Researcher: The target is a VRR-NUC domain-containing protein from metagenomes: MKRKDRFKIRITENNVKRLVKDYLDIKGYFHFPITQGLGAYKGIPDRIAVKNGKTIYIEVKKPGGKQSEHQIKFQVDLERAGGEYILITCFEDLINKII

The starting binder is a nanobody, numbered sequentially along its chain: QVQLQESGGGLVQAGGSLRLSCAVSGIIFSDYYVYWYRQAPGKQRELVAIISTDDLAAYADSAKGRFTISRDNTKNTVYLQMDNLKPEDTAVYYCNALGDDDDYWGQGTQVTVSS

Modelled complex:
């Protein structure tokens, strides 16, 4: 049974991914998704966005969603190397974290 | 059955104002992100404004400062207030509701801005 029934609706991770894509477009970022497959780096985030020489790594979750252990490790390693990692679960995250 | 119905379009002189409405049945708008898009003849459809489930908004540069998106969840309706209209705002305007991996579109309303 799909989560959508006639009396209830929920925001899914795919909905947030589209919201992120559209927001990055409207804010003028160069961005693209990261396609994962066999041999992909564990915990790699969903999208890279670049503007004004700054690169951000964007992980997307549905509202209330949490990172996996591999994603947390990726974030720690990336930030220690000086990279910028952003977790987005909703529109408020976008407007507060991605200018 | 989900239906989105845009209204409020028409012919207006440059510098004028219009308020577009998007009324929906079959879903609860408060659970959806809502977008306004527009498409001028011979051009690709472009995003104009977004309103979140928490009524936070973002705008394309072409609309910023002139357009305001809002919603009234008691009427299950989203609005686009368009002020200081310019001939380049001439387009068909569409509302779009996004939630539960579904993507609902209205039929569009024509806005024509004369100089």
């Amino acid at each position: 049974m799909k989560r959508k029934d006639r009396f209830k609706i929920r925001i899914t991770e795919n909905n947030v991914k589209r919201l992120v894509k559209d927001y990055l477009d409207i804010k003028g970022y160069f961005h693209f998704p990261i396609t994962q497959g066999l041999g992909a780096y564990k915990g790699i985030p969903d999208r890279i966005a670049v503007k004004n020489g700054k690169t951000i790594y964007i992980e997307v979750k549905k509202p209330g969603g949490k990172q996996s252990e591999h994603q947390i490790k990726f974030q720690v390693d990336l930030e220690r190397a000086g990279g910028e990692y952003i977790l987005i679960t909703c529109f408020e995250d976008l407007i507060n974290k991605i200018i | 059955q989900v239906q989105l119905q845009e209204s409020g379009g028409g012919l207006v002189q440059a510098g004028g104002s219009l308020r577009l409405s998007c009324a929906v049945s079959g879903i609860i708008f408060s659970d959806y992100y809502v977008y306004w898009y527009r498409q001028a003849p011979g051009k690709q459809r472009e995003l104009v404004a977004i309103i979140s489930t928490d009524d936070l908004a973002a705008y394309a540069d072409s609309a910023k400062g002139r357009f305001t998106i809002s919603r009234d969840n008691t009427k299950n309706t989203v609005y686009l207030q368009m002020d200081n209209l310019k001939p380049e705002d001439t387009a068909v305007y569409y509302c779009n509701a996004l939630g539960d991996d579904d993507d609902y579109w209205g039929q569009g309303t024509q806005v024509t801005v004369s100089s």

Where does it sit?

Modeller: Against the target's helical residues N15, R18, L19, D22, Y23, I26, F91 and E92, and a loop stretch from I9 to T12. Every structure and outcome here is a prediction, with no binding measurements behind it.

Researcher: In the binder's CDR3, L98 rests on target N15 and R18, while G99 grazes the loop. What's the likely effect of L98→F with G99→Y?

Modeller: Likely a gain in binding, making this the current lead. The pose shifts: F98 lies against target R18 and L19, while Y99 covers I9 and I11 and hydrogen-bonds to the loop backbone. Binder Y37 loses its hydrogen bond to target R18. The rings plausibly bury more nonpolar surface, though neither can be credited alone.

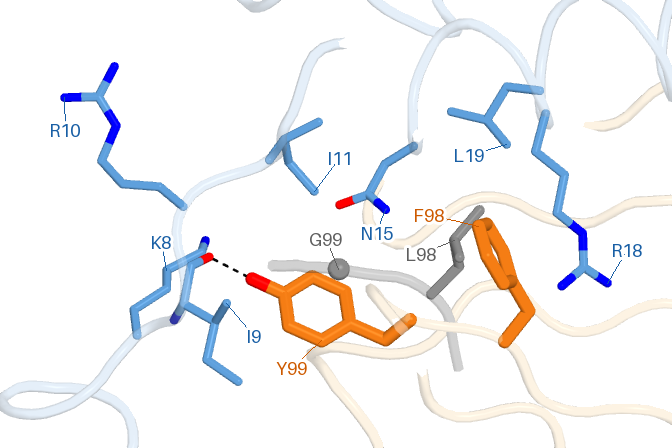
L98→F and G99→Y near target I9, I11, R18 and L19, with old side chains gray, new ones orange and target residues blue. Throughout, dashed lines are the polar contacts of just the one model drawn; the description keeps to bonds found in a majority of the models.

Researcher: Binder D31, in CDR1, now has no steady contact, and F98 sits on target R18 and L19. With D31→K and F98→D, does the binder hold on any differently?

Modeller: Yes, it is predicted to hold far less well. In a shifted pose, K31 reaches target I9, and D98 hydrogen-bonds to N15 and forms a salt bridge with R18. Those polar contacts may not repay removing the ring from L19.

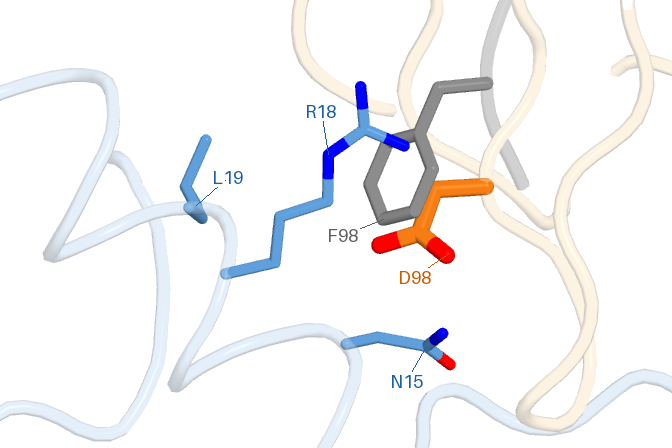
F98→D beside target N15, R18 and L19.

Researcher: T53, in the binder's CDR2, makes no lasting contact in the current lead. Would T53→P make the binder better?

Modeller: Probably, yes, and it joins the current lead. P53 makes no steady contact either, so contacts don't explain the gain. Proline restricts the backbone and might steady CDR2.

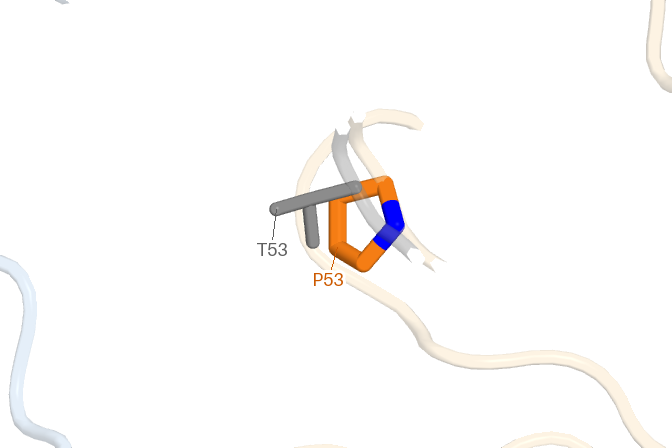
T53→P, with no target residue close enough to draw.

Researcher: Binder D100 hydrogen-bonds to target N15 through its backbone. What's the likely effect of D100→Y?

Modeller: Likely no real change, so D100 stays. Y100 keeps that bond and adds packing against target R10 and T12. A backbone bond can survive a side-chain swap, which may explain the tolerance.

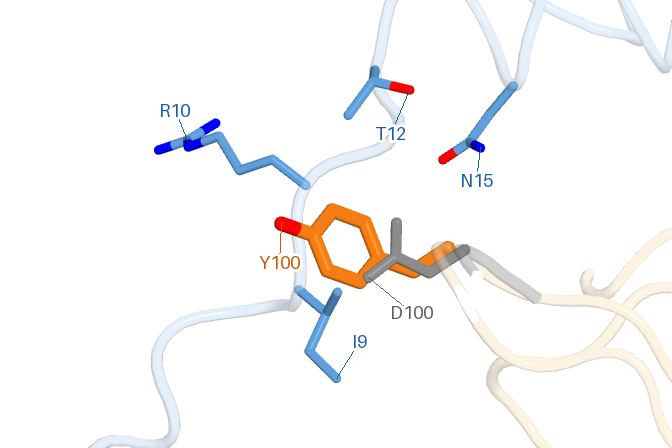
D100→Y near target R10, T12 and N15.

Researcher: Y35, in the binder's CDR1, leans on target D22 and hydrogen-bonds to it. Does Y35→W change the hold?

Modeller: Yes, the predicted hold is much weaker. W35 still bonds to target D22 and also reaches R18 and L19, but binder F98 loses L19 and binder D100 loses its bond to N15. The larger ring seems to crowd its neighbours.

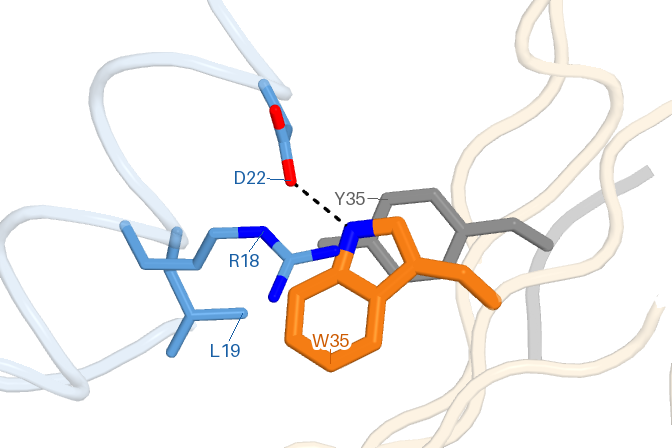
Y35→W beside target R18, L19 and D22.

Researcher: Binder Y33 covers target L19 and F91, and Y35 bonds to D22. Would Y33→M with Y35→R make the binder better?

Modeller: Probably not; it looks far worse. M33 keeps both contacts. R35 forms a salt bridge with target D22 but lies near the positive R18, and binder F98 loses target N15. Repulsion may contribute, as may losing the rings.

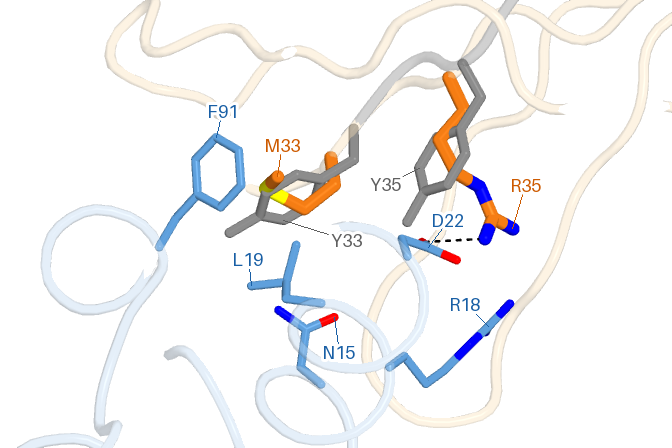
Y33→M and Y35→R near target R18, L19, D22 and F91.

Researcher: Besides Y33 on target L19 and F91, the binder has I50, in CDR2, against D22, I26 and F91. What's the likely effect of Y33→I with I50→T?

Modeller: Likely a large loss in binding. No reliable pose emerges, so new contacts can't be read. Shrinking both side chains and making one polar could leave this largely hydrophobic patch poorly covered.

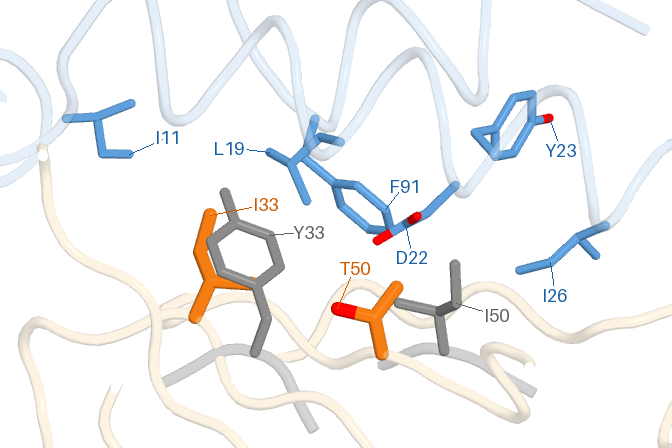
Y33→I and I50→T with target L19, D22, I26 and F91.

Researcher: In the current lead, Y99 covers target I9 and I11 and bonds to the backbone of R10, while D100's backbone bonds to N15. Do Y99→R and D100→L alter the hold?

Modeller: Not really; it is predicted to be the same as before, and neither is kept. R99 finds no steady partner, while L100 keeps the N15 bond and touches target R10. Either Y99's contacts are dispensable or the leucine compensates.

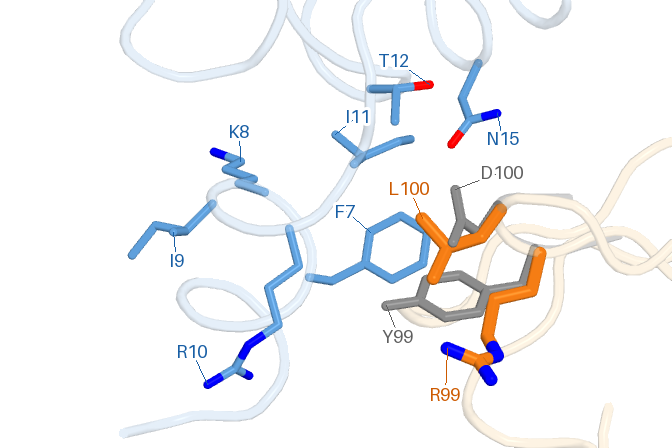
Y99→R and D100→L along target I9, R10, I11 and N15.

Researcher: Binder Y59, in CDR2, only brushes target I26 and K27, and Y99 lies on the loop at I9 and I11. Would Y59→R with Y99→K make the binder better?

Modeller: Probably not; it looks worse. R59 remains marginal and K99 makes no lasting contact. Losing the loop packing could matter here, but arginine at 99 lost it too without an overall penalty, so the cause is uncertain.

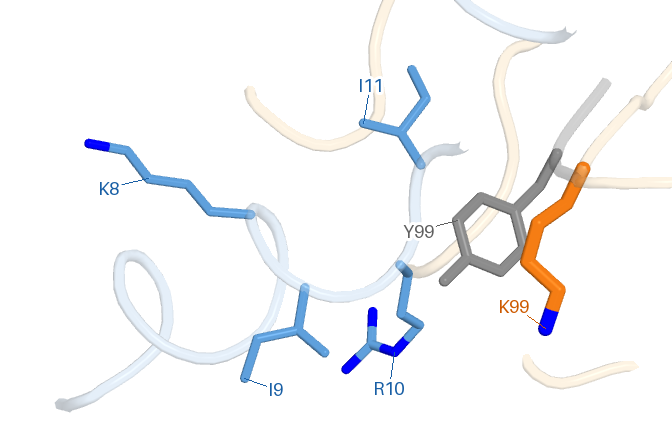
Y99→K near target I9, R10 and I11.

Researcher: L56, in the binder's CDR2, rests on target F91 and E92, and F98 on N15, R18 and L19. What's the likely effect of L56→M with F98→L?

Modeller: Likely a large loss. M56 extends to target I95, and L98 touches the same residues as the ring did, so the contacts don't account for it. Phenylalanine may fill the space better, but methionine could share the blame.

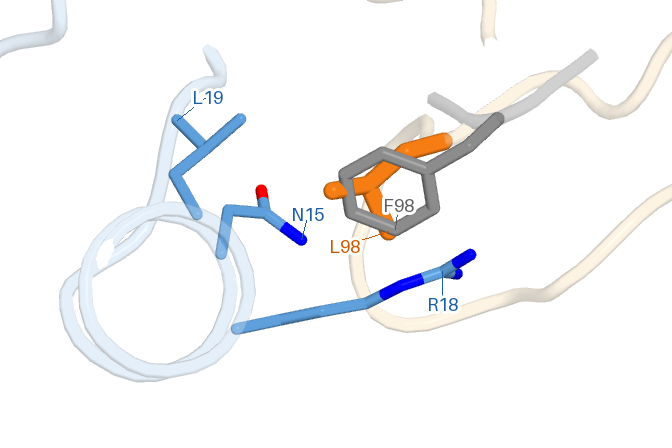
F98→L against target N15, R18 and L19.

Researcher: Binder I50 meets target D22, I26 and F91, while binder D54 hardly reaches target R6. With I50→F and D54→S, is the hold any different?

Modeller: Yes, it is expected to weaken. F50 adds target Y23 to its contacts, and S54 hydrogen-bonds to E92. Both look helpful, leaving the loss unexplained, unless the ring fits this space poorly.

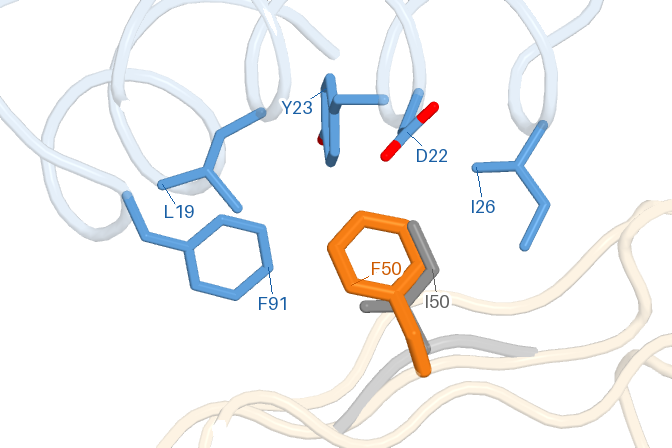
I50→F among target D22, Y23, I26 and F91.

Researcher: Binder L56 lies on target F91 and E92, and D103, in CDR3, forms a salt bridge with R18. Would L56→K with D103→N make the binder better?

Modeller: Probably not; it looks worse. K56 keeps those contacts and adds target I95, but forms no salt bridge with E92. N103 only hydrogen-bonds to R18. Giving up a charge pair, or placing a charge by nonpolar residues, could each be costly.

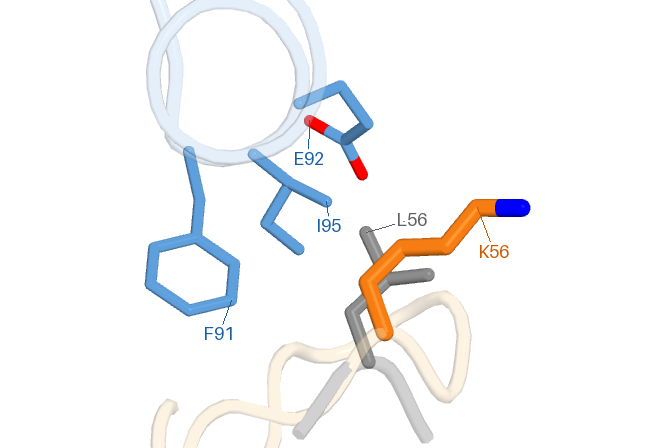
L56→K beside target F91, E92 and I95.

Researcher: Binder Y33 and I50 both touch target F91, with Y33 also on L19 and I50 on D22 and I26. What's the likely effect of Y33→T with I50→F?

Modeller: Likely a large loss in binding. F50 again adds target Y23, but T33 reaches only L19, which binder F98 stops touching. A ring at 50 apparently can't stand in for the one at 33.

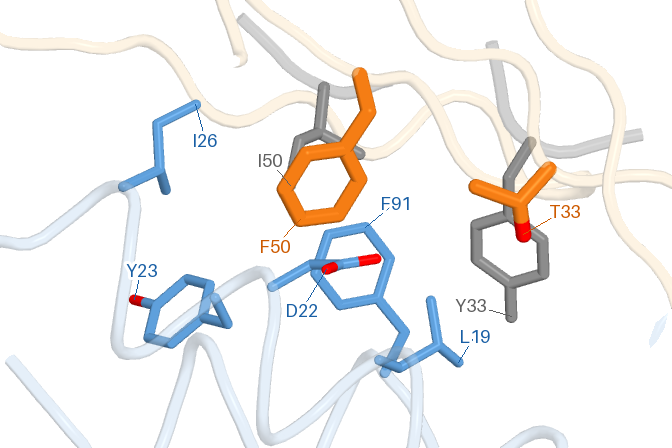
Y33→T and I50→F near target L19, Y23 and F91.

Researcher: Binder F98 spans target N15, R18 and L19. Does F98→D on its own change the hold?

Modeller: Yes, the predicted hold drops sharply, and no dependable pose remains. This mutation is damaging even without D31→K. The position seems to need nonpolar bulk against the target helix more than a countercharge for R18.

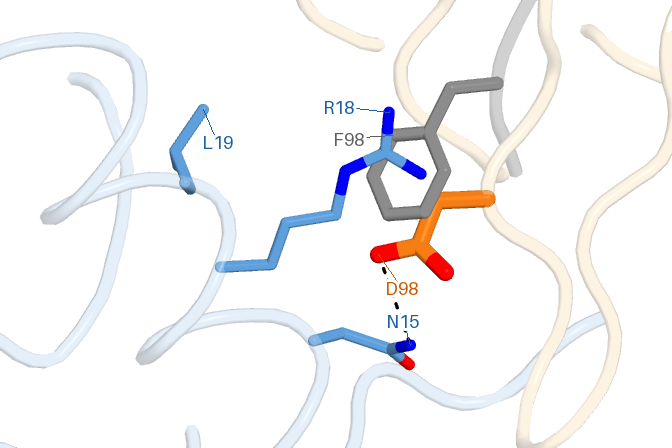
F98→D alone, with target N15, R18 and L19.

Researcher: Binder I50 contacts target D22, I26 and F91, and Y59 skims I26 and K27. Would I50→F with Y59→F make the binder better?

Modeller: Probably not; it looks much worse. F50 picks up target Y23, and F59 just skims I26. Every pairing with F50 has fared poorly, which suggests excess bulk, though that mutation is never seen alone.

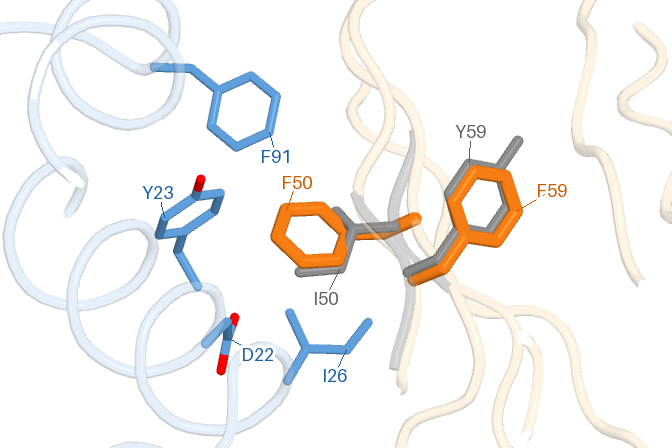
I50→F and Y59→F near target D22, Y23, I26 and F91.

Researcher: Binder Y35 bonds to target D22, and L56 covers F91 and E92. What's the likely effect of Y35→V with L56→V?

Modeller: Likely a large loss. V35 has no steady contact and V56 keeps only target E92. Binder Y37 takes over bonding to D22, but Y33 loses target F91 and I50 loses D22 and I26. The valines seem too short to sustain the packing.

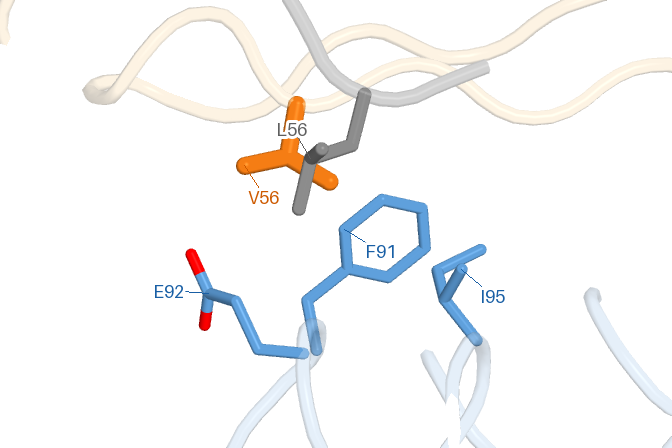
L56→V near target F91, E92 and I95.

Researcher: Binder Y33 sits on target L19 and F91, and Y99 on I9 and I11. With Y33→L and Y99→N, does the binder hold on differently?

Modeller: Yes, it is predicted to lose much of its hold. L33 touches only target L19, N99 merely grazes the loop, and binder F98 comes off L19. Thinner coverage of both hydrophobic patches is a plausible cause.

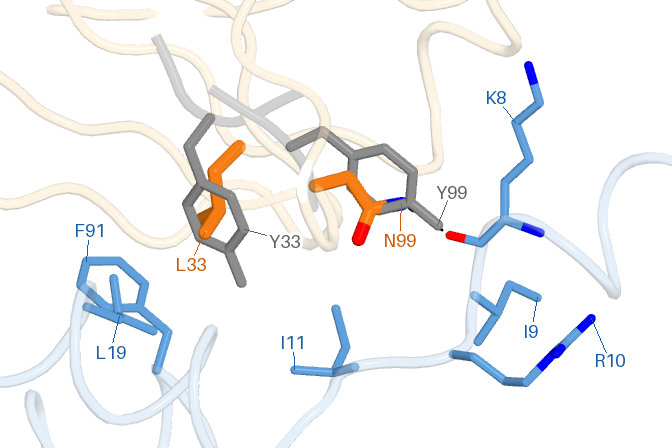
Y33→L and Y99→N near target I9, I11, L19 and F91.

Researcher: Binder Y35 packs against target D22 and hydrogen-bonds to it. Would Y35→D make the binder better?

Modeller: Probably not; it looks far worse. D35 forms a salt bridge with target R18 but sits near the negative D22, and binder F98 loses N15. With opposite target charges so close, either charge at 35 meets a like one, so neutral tyrosine probably suits it best.

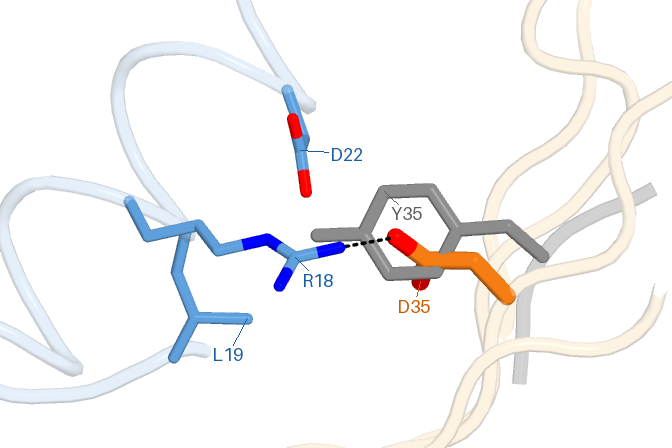
Y35→D beside target R18, L19 and D22.

Researcher: Which design comes out best overall?

Modeller: The one carrying T53→P, L98→F and G99→Y, predicted to be far better than the start, with a confidently modelled interface: QVQLQESGGGLVQAGGSLRLSCAVSGIIFSDYYVYWYRQAPGKQRELVAIISPDDLAAYADSAKGRFTISRDNTKNTVYLQMDNLKPEDTAVYYCNAFYDDDDYWGQGTQVTVSS

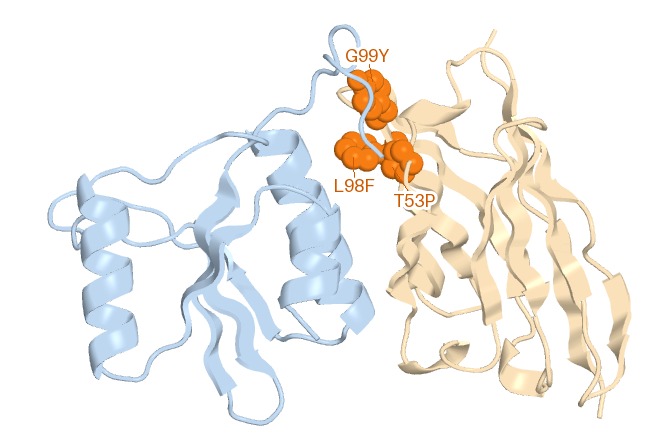
The final complex, with the target pale blue, the binder pale orange and side chains that differ from the start as orange spheres.

Researcher: So what does this target want from a binder?

Modeller: The predictions favor close-fitting aromatic and aliphatic side chains over its helices. That means phenylalanine at binder position 98 against target N15, R18 and L19, and tyrosine at 35 bonding to target D22. They also favor keeping binder Y33 over target L19 and F91, I50 against I26 and F91, L56 on F91 and E92, and D103 paired with R18, although those were only changed in pairs.

Proline is favored at binder position 53, without steady contact. Tyrosine at 99 covers the target loop but may be replaceable, and position 100, bonding through its backbone, tolerates tyrosine too.

The predictions argue against charge at 35, aspartate at 98, tryptophan at 35 and, less certainly, smaller residues at 33 or phenylalanine at 50. Extra contacts and salt bridges are no guarantee of better predicted binding here, particularly when the existing packing is disturbed.